# Nanobody substitutions against a bacterial DUF4258 domain-containing protein

The target is a bacterial DUF4258 domain-containing protein.

Target sequence: MHSHRFDRPIRITAHARNRMIERGIDEILLQDLIETGEVRHKDDRRLWIAKCYPQRNDNLVCAAAALESALVIKTLMHHFSWEKKP

Starting nanobody, numbered sequentially along the chain: EVQLVESGGGLVEAGGSLRLSCVASGLTFDTYIMAWFRQVPGQEREFVSHIKPRSRKTYYADSVKGRFTISRDNAKNAMYLQMNELKPDDTAVYYCAAAYLGRLDLDSPSAYDFWGQGTQVTVSS

Predicted complex (target, then binder):
Amino acid sequence: MHSHRFDRPIRITAHARNRMIERGIDEILLQDLIETGEVRHKDDRRLWIAKCYPQRNDNLVCAAAALESALVIKTLMHHFSWEKKP
Amino acid sequence: EVQLVESGGGLVEAGGSLRLSCVASGLTFDTYIMAWFRQVPGQEREFVSHIKPRSRKTYYADSVKGRFTISRDNAKNAMYLQMNELKPDDTAVYYCAAAYLGRLDLDSPSAYDFWGQGTQVTVSS
């Protein structure tokens, strides 16, 4: 997996893969989230990416990520609100 | 404090060349899109070029393509603009800008989070 938006490969942690399974998030949805979602930075390296998927009932879907040699997906959240960041 | 400091502006005859530099401090340089914009008094800032932090893939406004070359040296926290075949229409204040990764519309000034003070380039006919 590669992100054109973040100019680096995507690496998914074991924790994030477990969250994906639990929450019904496949790699196709994750790729779309990364390339088109709303991004907010905590600092130069840490960020959140969130998007609404109208076909889902658990919006927003959000990835917590870090910029390293890859874009490292640390976890996936659902029922996410920008007012209640993890 | 983030600071972007441009240098290398000046007066040059049409057909000449000039090299601009931008040195950044207070940020993790290799996580930013770096860009050049330019502005003529009474007009909006115009996109010139941007460069990605790791691939170093470059993008240019049509008006400068083939004449200008953007580059970056991540070890020196520096970005450069080599300007060749300069025309009077290139006369402007040139600004260095930086955007967090993930910004969209990178040819728009609104995508950029930090700006330098600008350096004047004047091309005489």

All structures and changes in binding described here are computed predictions, with no measurement to confirm them.

## Candidate 1: p.Thr28Leu/p.Arg54Ile

Binder Thr28, in CDR1, hydrogen-bonds to target Asp44 through both backbone and side chain. Binder Arg54, in CDR2, makes a backbone hydrogen bond to target Asp7 and lies against the like-charged target Arg8.

Predicted binding is essentially unchanged, and the starting design remains the current lead. The backbone bonds survive. Leu28 trades the hydroxyl bond for contact with target Arg45, Ile54 no longer reaches Arg8, and binder Pro53 settles against Asp7. These gains and losses may cancel.

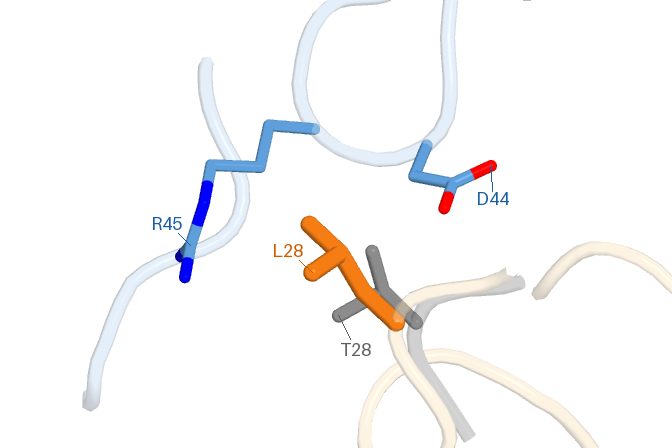
Close-up of p.Thr28Leu, with the old side chain in gray, the new one in orange, and target Asp44 and Arg45 in blue. In every panel, a dashed line is a polar contact in that particular model; the text counts only contacts that most of the models share.

## Candidate 2: p.Thr28Glu/p.Ser55Lys

Both substitutions replace a small hydroxyl side chain with a long, charged one. Binder Thr28 hydrogen-bonds to target Asp44, while binder Ser55, in CDR2, bonds to target Asp7 through backbone and side chain.

The predicted effect is strongly negative. The model cannot place the nanobody reliably, so the new contacts are unknown. Glutamate may be repelled by Asp44, and lysine may be too long to reproduce serine's close fit with Asp7.

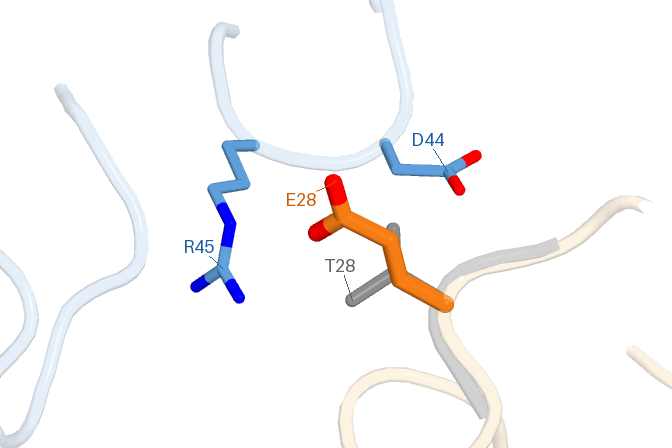
p.Thr28Glu beside target Asp44 and Arg45, with the candidate superimposed on the earlier design's pose.

## Candidate 3: p.Tyr32Phe/p.Ser55Asp/p.Tyr100Ile

Binder Tyr32, in CDR1, rests against target Asp44 and hydrogen-bonds to it. Binder Ser55 bonds to target Asp7, and binder Tyr100, in CDR3, leans on target His41.

This candidate is a poorer predicted binder, with no dependable binding geometry. Phenylalanine lacks the hydroxyl that bonds to Asp44, aspartate would face another acid in Asp7, and isoleucine offers His41 no aromatic ring. Any of these could contribute.

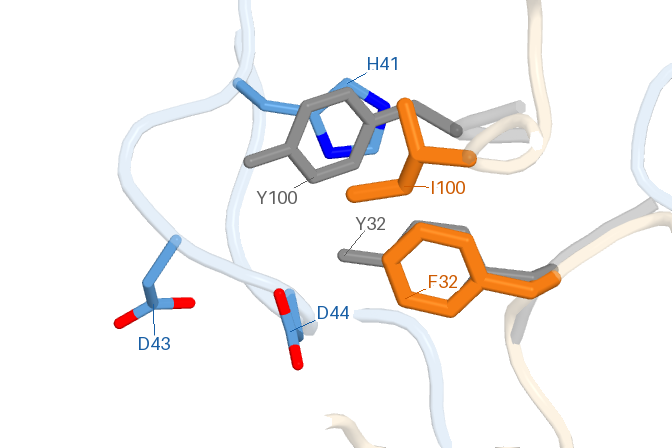
p.Tyr32Phe/p.Tyr100Ile with target His41, Asp43 and Asp44.

## Candidate 4: p.Thr28Leu/p.Tyr100Arg

Leucine again replaces binder Thr28, a hydrogen-bond partner of target Asp44. Arginine replaces binder Tyr100, which lies against target His41.

The modelled interaction gets stronger, and this candidate becomes the current lead. Arg100 still touches His41, but also reaches target Asp43 and forms a salt bridge with Asp44. Leu28 keeps the backbone bond to Asp44, and binder Pro53 gains contact with target Asp7. A positive side chain meeting an acidic loop is a plausible explanation, although neither substitution is tested alone.

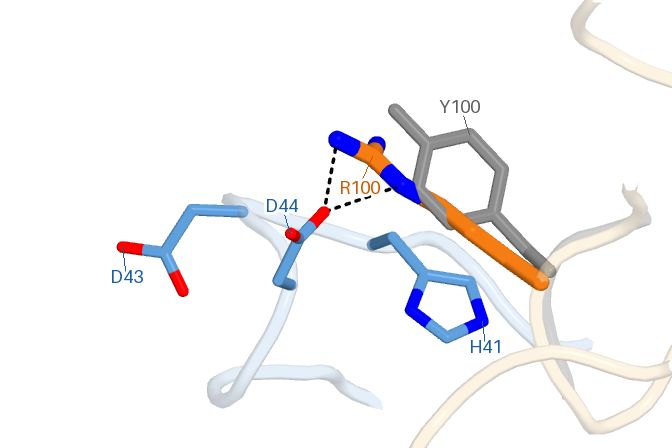
p.Tyr100Arg with target His41, Asp43 and Asp44.

## Candidate 5: p.Met34Leu/p.Arg54Ile

Binder Met34, in CDR1, has no lasting contact with the target. Binder Arg54 bonds to target Asp7 through its backbone and, in the current lead, lies against target Arg8 and Ser69.

By the model, binding is about as likely as before, so neither substitution is kept. Leu34 also stays off the target, and Ile54 retains only the backbone bond. Relief of charge repulsion near Arg8 may offset the lost packing.

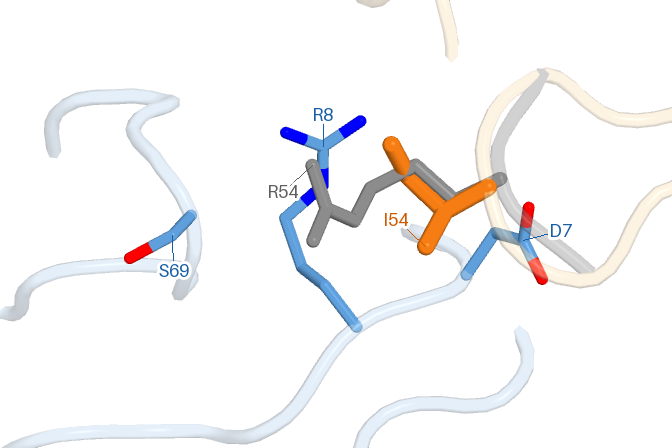
p.Arg54Ile with target Asp7, Arg8 and Ser69.

## Candidate 6: p.Lys52Arg/p.Leu104Arg

Binder Lys52, in CDR2, hydrogen-bonds to the backbone of target His4 and touches target Asp7. Binder Leu104, in CDR3, only grazes target Arg5.

The predicted effect is neutral, and the current lead stands. Arg52 bonds to the backbones of His4 and Arg5 but leaves Asp7. Arg104 bonds to the backbone of target Thr36, and binder Arg54 to that of target Ser69. Arg104 also brings positive charge close to Arg5, which may cancel the benefit of the added bonds.

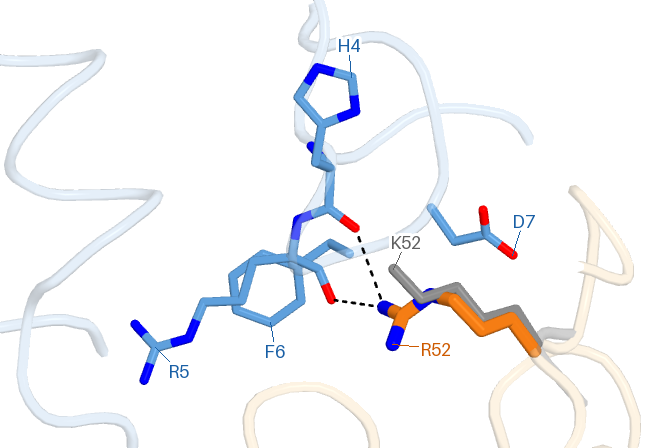
p.Lys52Arg alongside target His4, Arg5, Phe6 and Asp7.

## Candidate 7: p.Leu28Thr/p.Arg54Ser

Binder Leu28, which touches target Asp44 and makes a backbone bond to it, reverts to threonine. Serine replaces binder Arg54, which contacts target Asp7, Arg8 and Ser69.

The modelled interaction holds about steady, leaving the current lead in place. Thr28 regains its side-chain bond to Asp44, binder Thr31 bonds to that residue's backbone, and Ser54 keeps just the backbone bond to Asp7. Both substituted positions seem to work largely through their main chain, which allows some freedom of side chain.

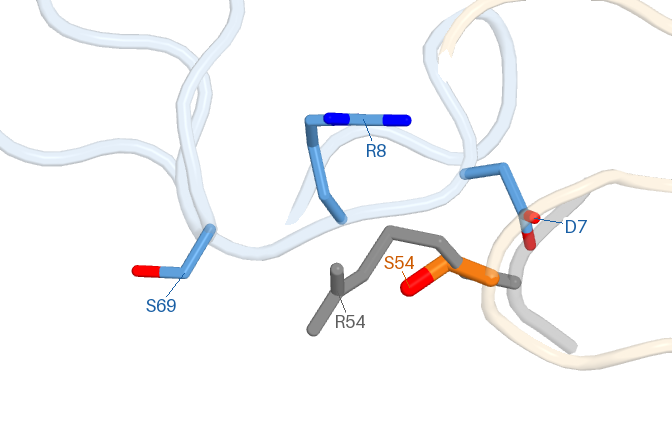
p.Arg54Ser with target Asp7, Arg8 and Ser69.

## Candidate 8: p.Tyr32Asn/p.Ser55Tyr/p.Arg100Ser

Each of these binder residues engages a target aspartate. Tyr32 hydrogen-bonds to Asp44, Arg100 forms a salt bridge with it, and Ser55 hydrogen-bonds to Asp7.

The candidate is far less likely to bind, by the model, and no reliable complex emerges. Asparagine and serine are probably too short to reach Asp44 as their predecessors do, while a tyrosine ring may crowd Asp7. Both acidic sites could thus lose their partners at once.

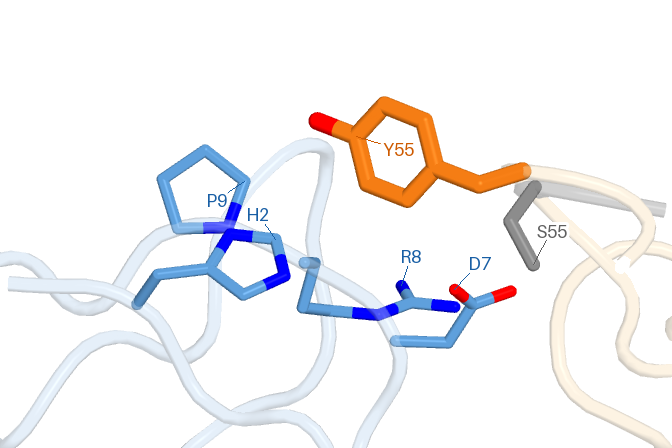
p.Ser55Tyr with target His2, Asp7, Arg8 and Pro9.

## Candidate 9: p.Ser55Gly/p.Arg100Lys

Glycine removes the binder Ser55 hydroxyl that bonds to target Asp7. Lysine conserves the charge of binder Arg100, which spans target His41, Asp43 and Asp44.

The predicted effect is negative. Gly55 loses steady contact, and Lys100 touches only His41, with no salt bridge. Binder Pro53 and Arg54 let go of Asp7, and binder Asp30 loses its backbone bond to target Arg8. New contacts from binder Lys57 to Asp7 and from Arg54 to target Ser69 apparently do not compensate. Positive charge alone may not be enough at position 100.

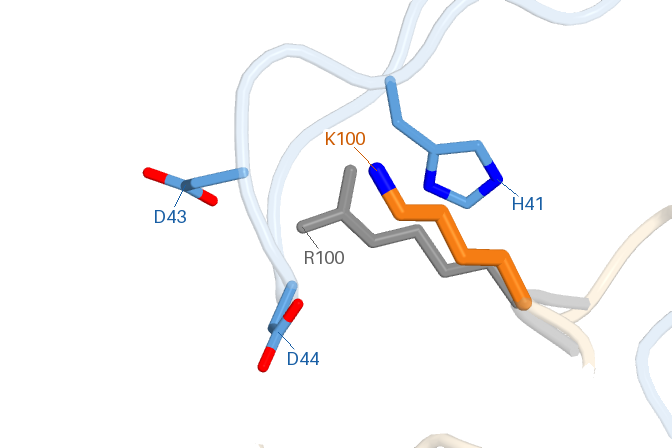
p.Arg100Lys with target His41, Asp43 and Asp44.

## Candidate 10: p.Ser55Arg/p.Gly102Glu

Two small binder residues become large and charged. Ser55 hydrogen-bonds to target Asp7, and Gly102, in CDR3, makes a backbone hydrogen bond to target Arg5.

The modelled interaction gets weaker. Arg55 forms a salt bridge with Asp7, while Glu102 lies against target Arg5, Phe6, Val39 and His41 and hydrogen-bonds to the histidine. However, the original hydrogen bonds at both positions disappear, as do the target contacts of binder Lys52 and Pro53. The larger side chains probably prevent the close approach that backbone bonding needs.

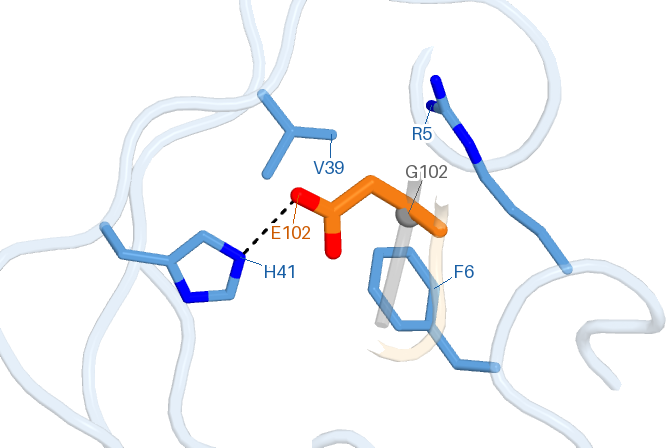
p.Gly102Glu among target Arg5, Phe6, Val39 and His41.

## Candidate 11: p.Arg54Ile/p.Leu104Arg/p.Asp107Thr

Binder Arg54 bonds to target Asp7 and sits beside the positive target Arg8. In CDR3, Leu104 brushes target Arg5, and Asp107 makes no stable contact.

This is a better predicted binder, and it becomes the current lead. Ile54 keeps the backbone bond and now nestles against Asp7, while binder Thr31 gains a bond to the backbone of target Asp44. Neither Arg104 nor Thr107 steadily touches the target. Less repulsion near Arg8 could help, but Ile54 also appears in neutral candidates 1 and 5, so the contacts do not fully explain the gain.

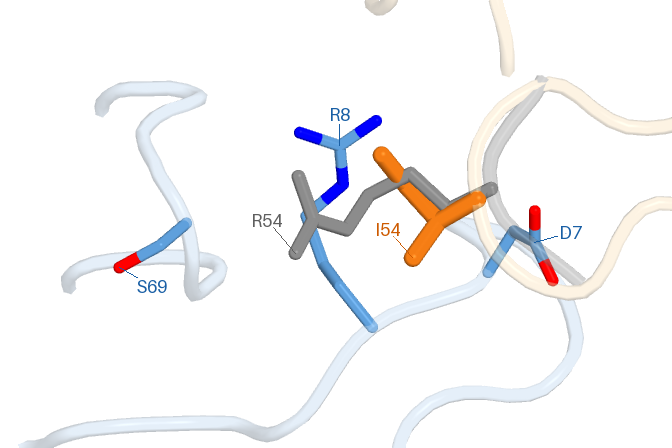
p.Arg54Ile beside target Asp7, Arg8 and Ser69.

## Candidate 12: p.Asp30Leu/p.Arg100Ser/p.Leu101Met

Binder Asp30, in CDR1, makes a backbone bond to target Arg8, and binder Arg100 pairs with target Asp44. Binder Leu101 fits against the hydrophobic target residues Phe6 and Leu67, with its backbone bonded to target His41.

The modelled interaction becomes much weaker, and the nanobody sits differently. Leu30 now meets His41, Ser100 just reaches Arg8, and Met101 lies against Asp44 and Leu67. Changing neighbouring CDR3 contacts together may remove what holds the original orientation.

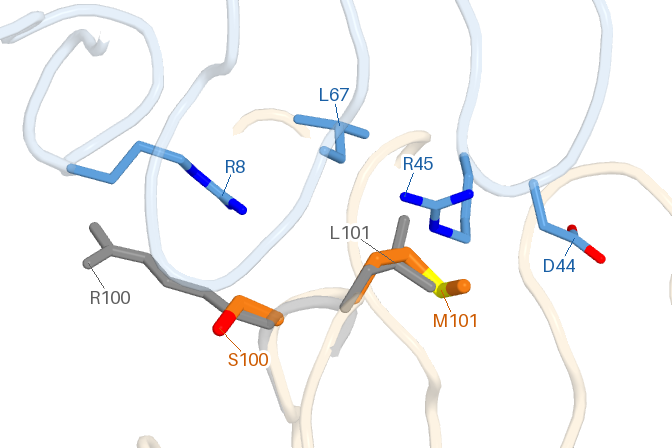
p.Arg100Ser/p.Leu101Met with target Arg8, Asp44, Arg45 and Leu67, the old binder overlaid on the new pose.

## Candidate 13: p.Arg56Lys/p.Arg100Gln

Binder Arg56, in CDR2, has only glancing contact with target Asp7. Binder Arg100 lies along target His41 and Asp43 and forms the salt bridge with Asp44.

The result is a far poorer predicted binder, again in an altered orientation. Lys56 has no steady partner, while Gln100 bonds to the backbone of Asp7 and touches target Arg8. Neutral glutamine cannot form a salt bridge, which could explain the shift, though a contribution from Lys56 cannot be excluded.

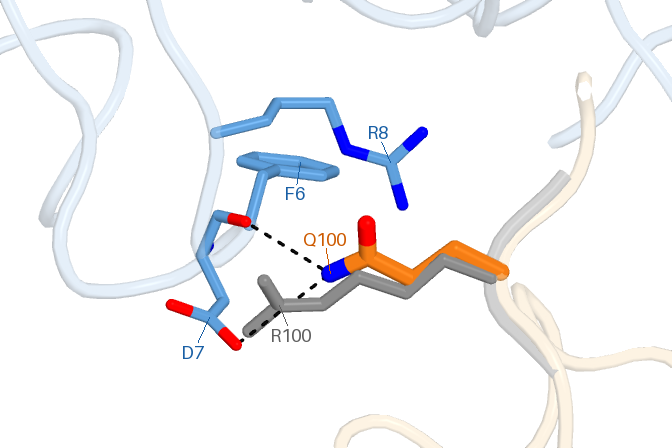
p.Arg100Gln with target Phe6, Asp7 and Arg8, the old binder overlaid on the new pose.

## Candidate 14: p.Leu28Thr/p.Lys52Gly/p.Ile54Ser

Binder Leu28 rests on target Asp44 and Arg45. Binder Lys52 and Ile54 both lie against target Asp7, and Lys52 also bonds to the backbone of target His4.

By the model, binding becomes less likely. Thr28 restores its hydroxyl bond to Asp44, but Gly52 has no lasting contact. Ser54 bonds to Asp7 through its side chain instead of its backbone, and binder Lys57 replaces binder Pro53 against that aspartate. Since candidate 7 tolerates Thr28 and Ser54, losing the lysine is a plausible cause, although the background differs.

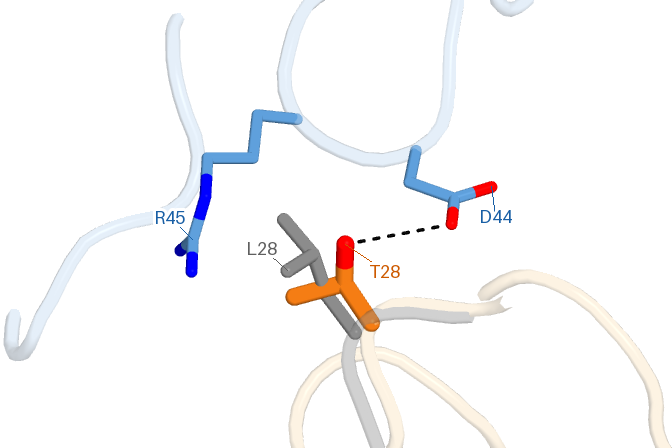
p.Leu28Thr with target Asp44 and Arg45.

## Candidate 15: p.Tyr32Thr/p.Arg100Ser

Binder Tyr32 and Arg100 converge on target Asp44, with a hydrogen bond and a salt bridge respectively. Both become short hydroxyl residues.

The predicted effect is large and negative, and the nanobody's placement is too uncertain to assign contacts. Threonine and serine can donate hydrogen bonds, but probably not across this distance. CDR2 is unchanged, which suggests that its grip on target Asp7 cannot make up for the loss.

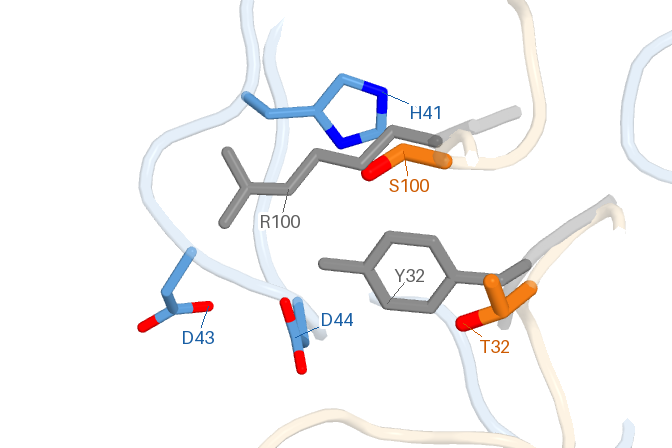
p.Tyr32Thr/p.Arg100Ser with target His41, Asp43 and Asp44, the candidate superimposed on the earlier design's pose.

## Candidate 16: p.Leu28Asp/p.Ile54Gly

Binder Leu28 touches target Asp44 and Arg45, and binder Ile54 touches target Asp7. Each also makes a backbone bond to its aspartate.

A poorer predicted binder results, even though those backbone bonds persist. Binder Asp28 and Asp30 form salt bridges with Arg45, which binder Thr31 now touches too. Yet Asp28 sits close to the like-charged Asp44, and neither Gly54 nor binder Pro53 packs against Asp7. Repulsion, a more flexible CDR2, or both may outweigh the new salt bridges.

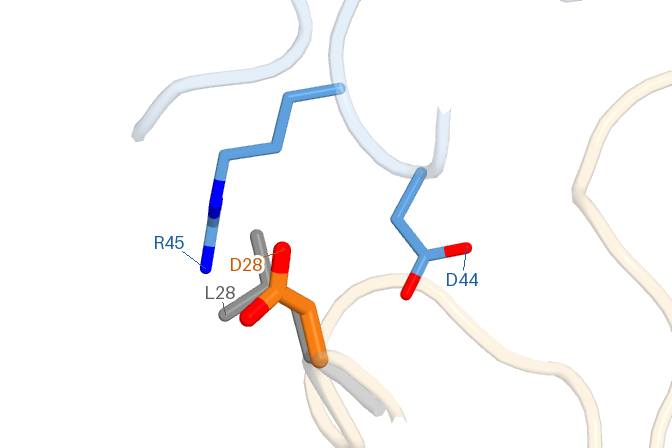
p.Leu28Asp with target Asp44 and Arg45.

## Candidate 17: p.Thr31Val/p.Tyr32Leu

Adjacent CDR1 residues exchange their hydroxyl-bearing side chains for aliphatic ones. Thr31 bonds to the backbone of target Asp44 and touches target Leu67, while Tyr32 bonds to Asp44 and lies against it.

The modelled interaction weakens. Val31 keeps only the Leu67 contact, and Leu32 has no steady partner. Binder Leu28 loses its backbone bond to Asp44 and binder Arg100 leaves target Asp43, although binder Asp30 gains a salt bridge with target Arg45. The acidic loop appears to need hydrogen-bond donors here.

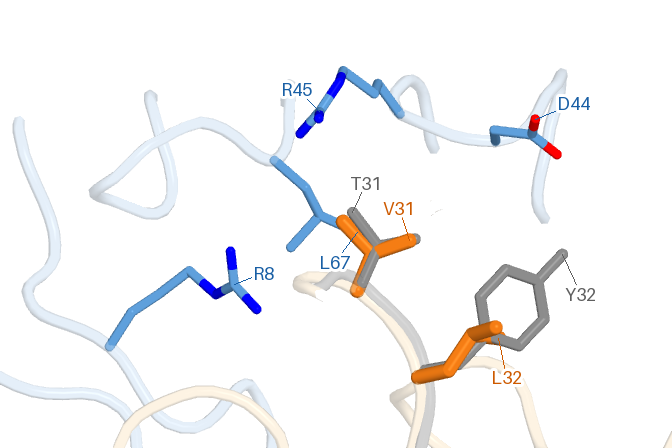
p.Thr31Val/p.Tyr32Leu with target Arg8, Asp44, Arg45 and Leu67.

## Candidate 18: p.Lys52Arg/p.Ala99Gly

Binder Lys52 bonds to the backbone of target His4 and touches target Asp7. Binder Ala99, just before Arg100 in CDR3, has no stable target contact.

The predicted effect is positive, making this candidate the current lead. Arg52 keeps the lysine's contacts, and Gly99 stays off the target. Binder Ile54 gains contact with target Arg8, while binder Leu101 loses target Leu67. These modest shifts do not clearly explain the gain. Glycine may let CDR3 settle more comfortably, but its effect cannot be separated from the arginine's.

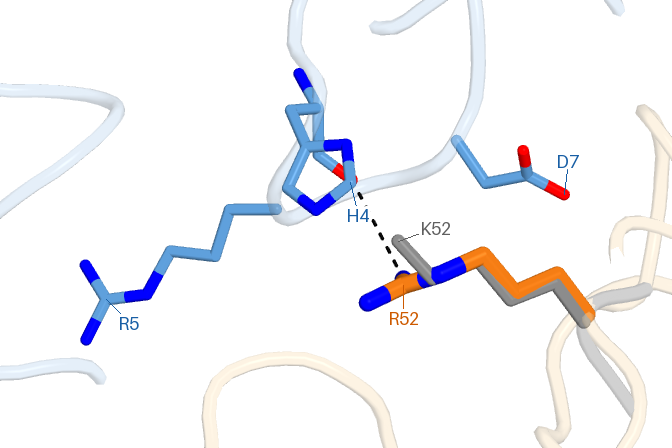
p.Lys52Arg with target His4, Arg5 and Asp7.

## Candidate 19: p.Arg52Lys/p.Pro53Lys/p.Ile54Asn

These consecutive CDR2 residues all lie against target Asp7. Arg52 also bonds to the backbone of target His4, and Ile54 touches target Arg8.

The model finds this candidate much less likely to bind and gives it no trustworthy placement. Lys52 is compatible with earlier leads, so suspicion falls on the other substitutions. Losing proline may loosen the turn that presents the binder's backbone to Asp7, and Lys53 could add unwelcome charge near Arg8.

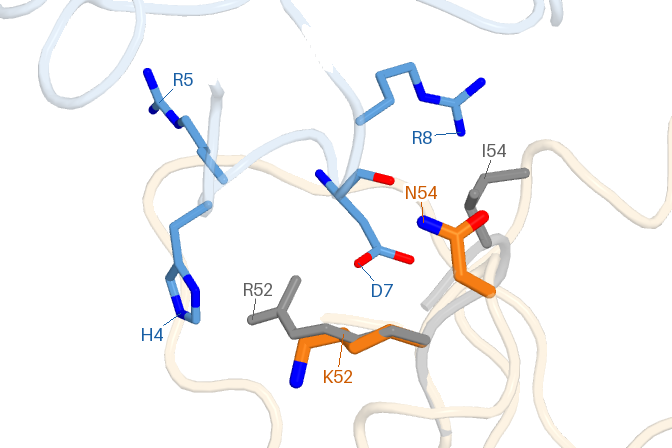
p.Arg52Lys/p.Ile54Asn with target His4, Arg5, Asp7 and Arg8, the candidate superimposed on the earlier design's pose.

## The final design

Candidate 18 is the best overall and a far better predicted binder than the starting nanobody. It carries p.Thr28Leu/p.Lys52Arg/p.Arg54Ile/p.Ala99Gly/p.Tyr100Arg/p.Leu104Arg/p.Asp107Thr, accumulated through candidates 4, 11 and 18.

Final sequence: EVQLVESGGGLVEAGGSLRLSCVASGLLFDTYIMAWFRQVPGQEREFVSHIRPISRKTYYADSVKGRFTISRDNAKNAMYLQMNELKPDDTAVYYCAAGRLGRRDLTSPSAYDFWGQGTQVTVSS

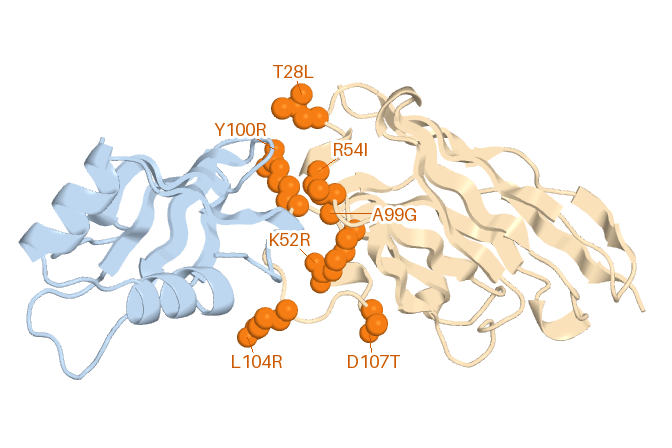
The whole final complex, with the target in pale blue, the binder in pale orange, and side chains that differ from the start as orange spheres.

## What this target wants from a binder

The predictions favor a binder that holds target Asp44 and Asp7 together. Every candidate combines substitutions, so preferences at single positions are inferences.

Around Asp44, they favor arginine at binder position 100 for the salt bridge, with Thr31 and Tyr32 as hydrogen-bond donors. Position 28 bonds through its backbone and accepts leucine or threonine.

Around Asp7, they favor a long, positive donor at binder position 52, proline at 53 and a small hydroxyl residue, serine, at 55. Position 54 is more tolerant, with isoleucine providing packing without charge beside target Arg8. In CDR3, hydrophobic Leu101 covers target Phe6, and it and the small Gly102 make backbone bonds to target His41 and Arg5 respectively.

The predictions disfavor acids at binder position 28, shorter side chains at 32 or 100, glycine at 52 or 54, bulk at 102, and every replacement tried for Ser55. A new salt bridge does not bring a predicted gain when it comes with lost backbone bonds or a like charge beside target Asp44.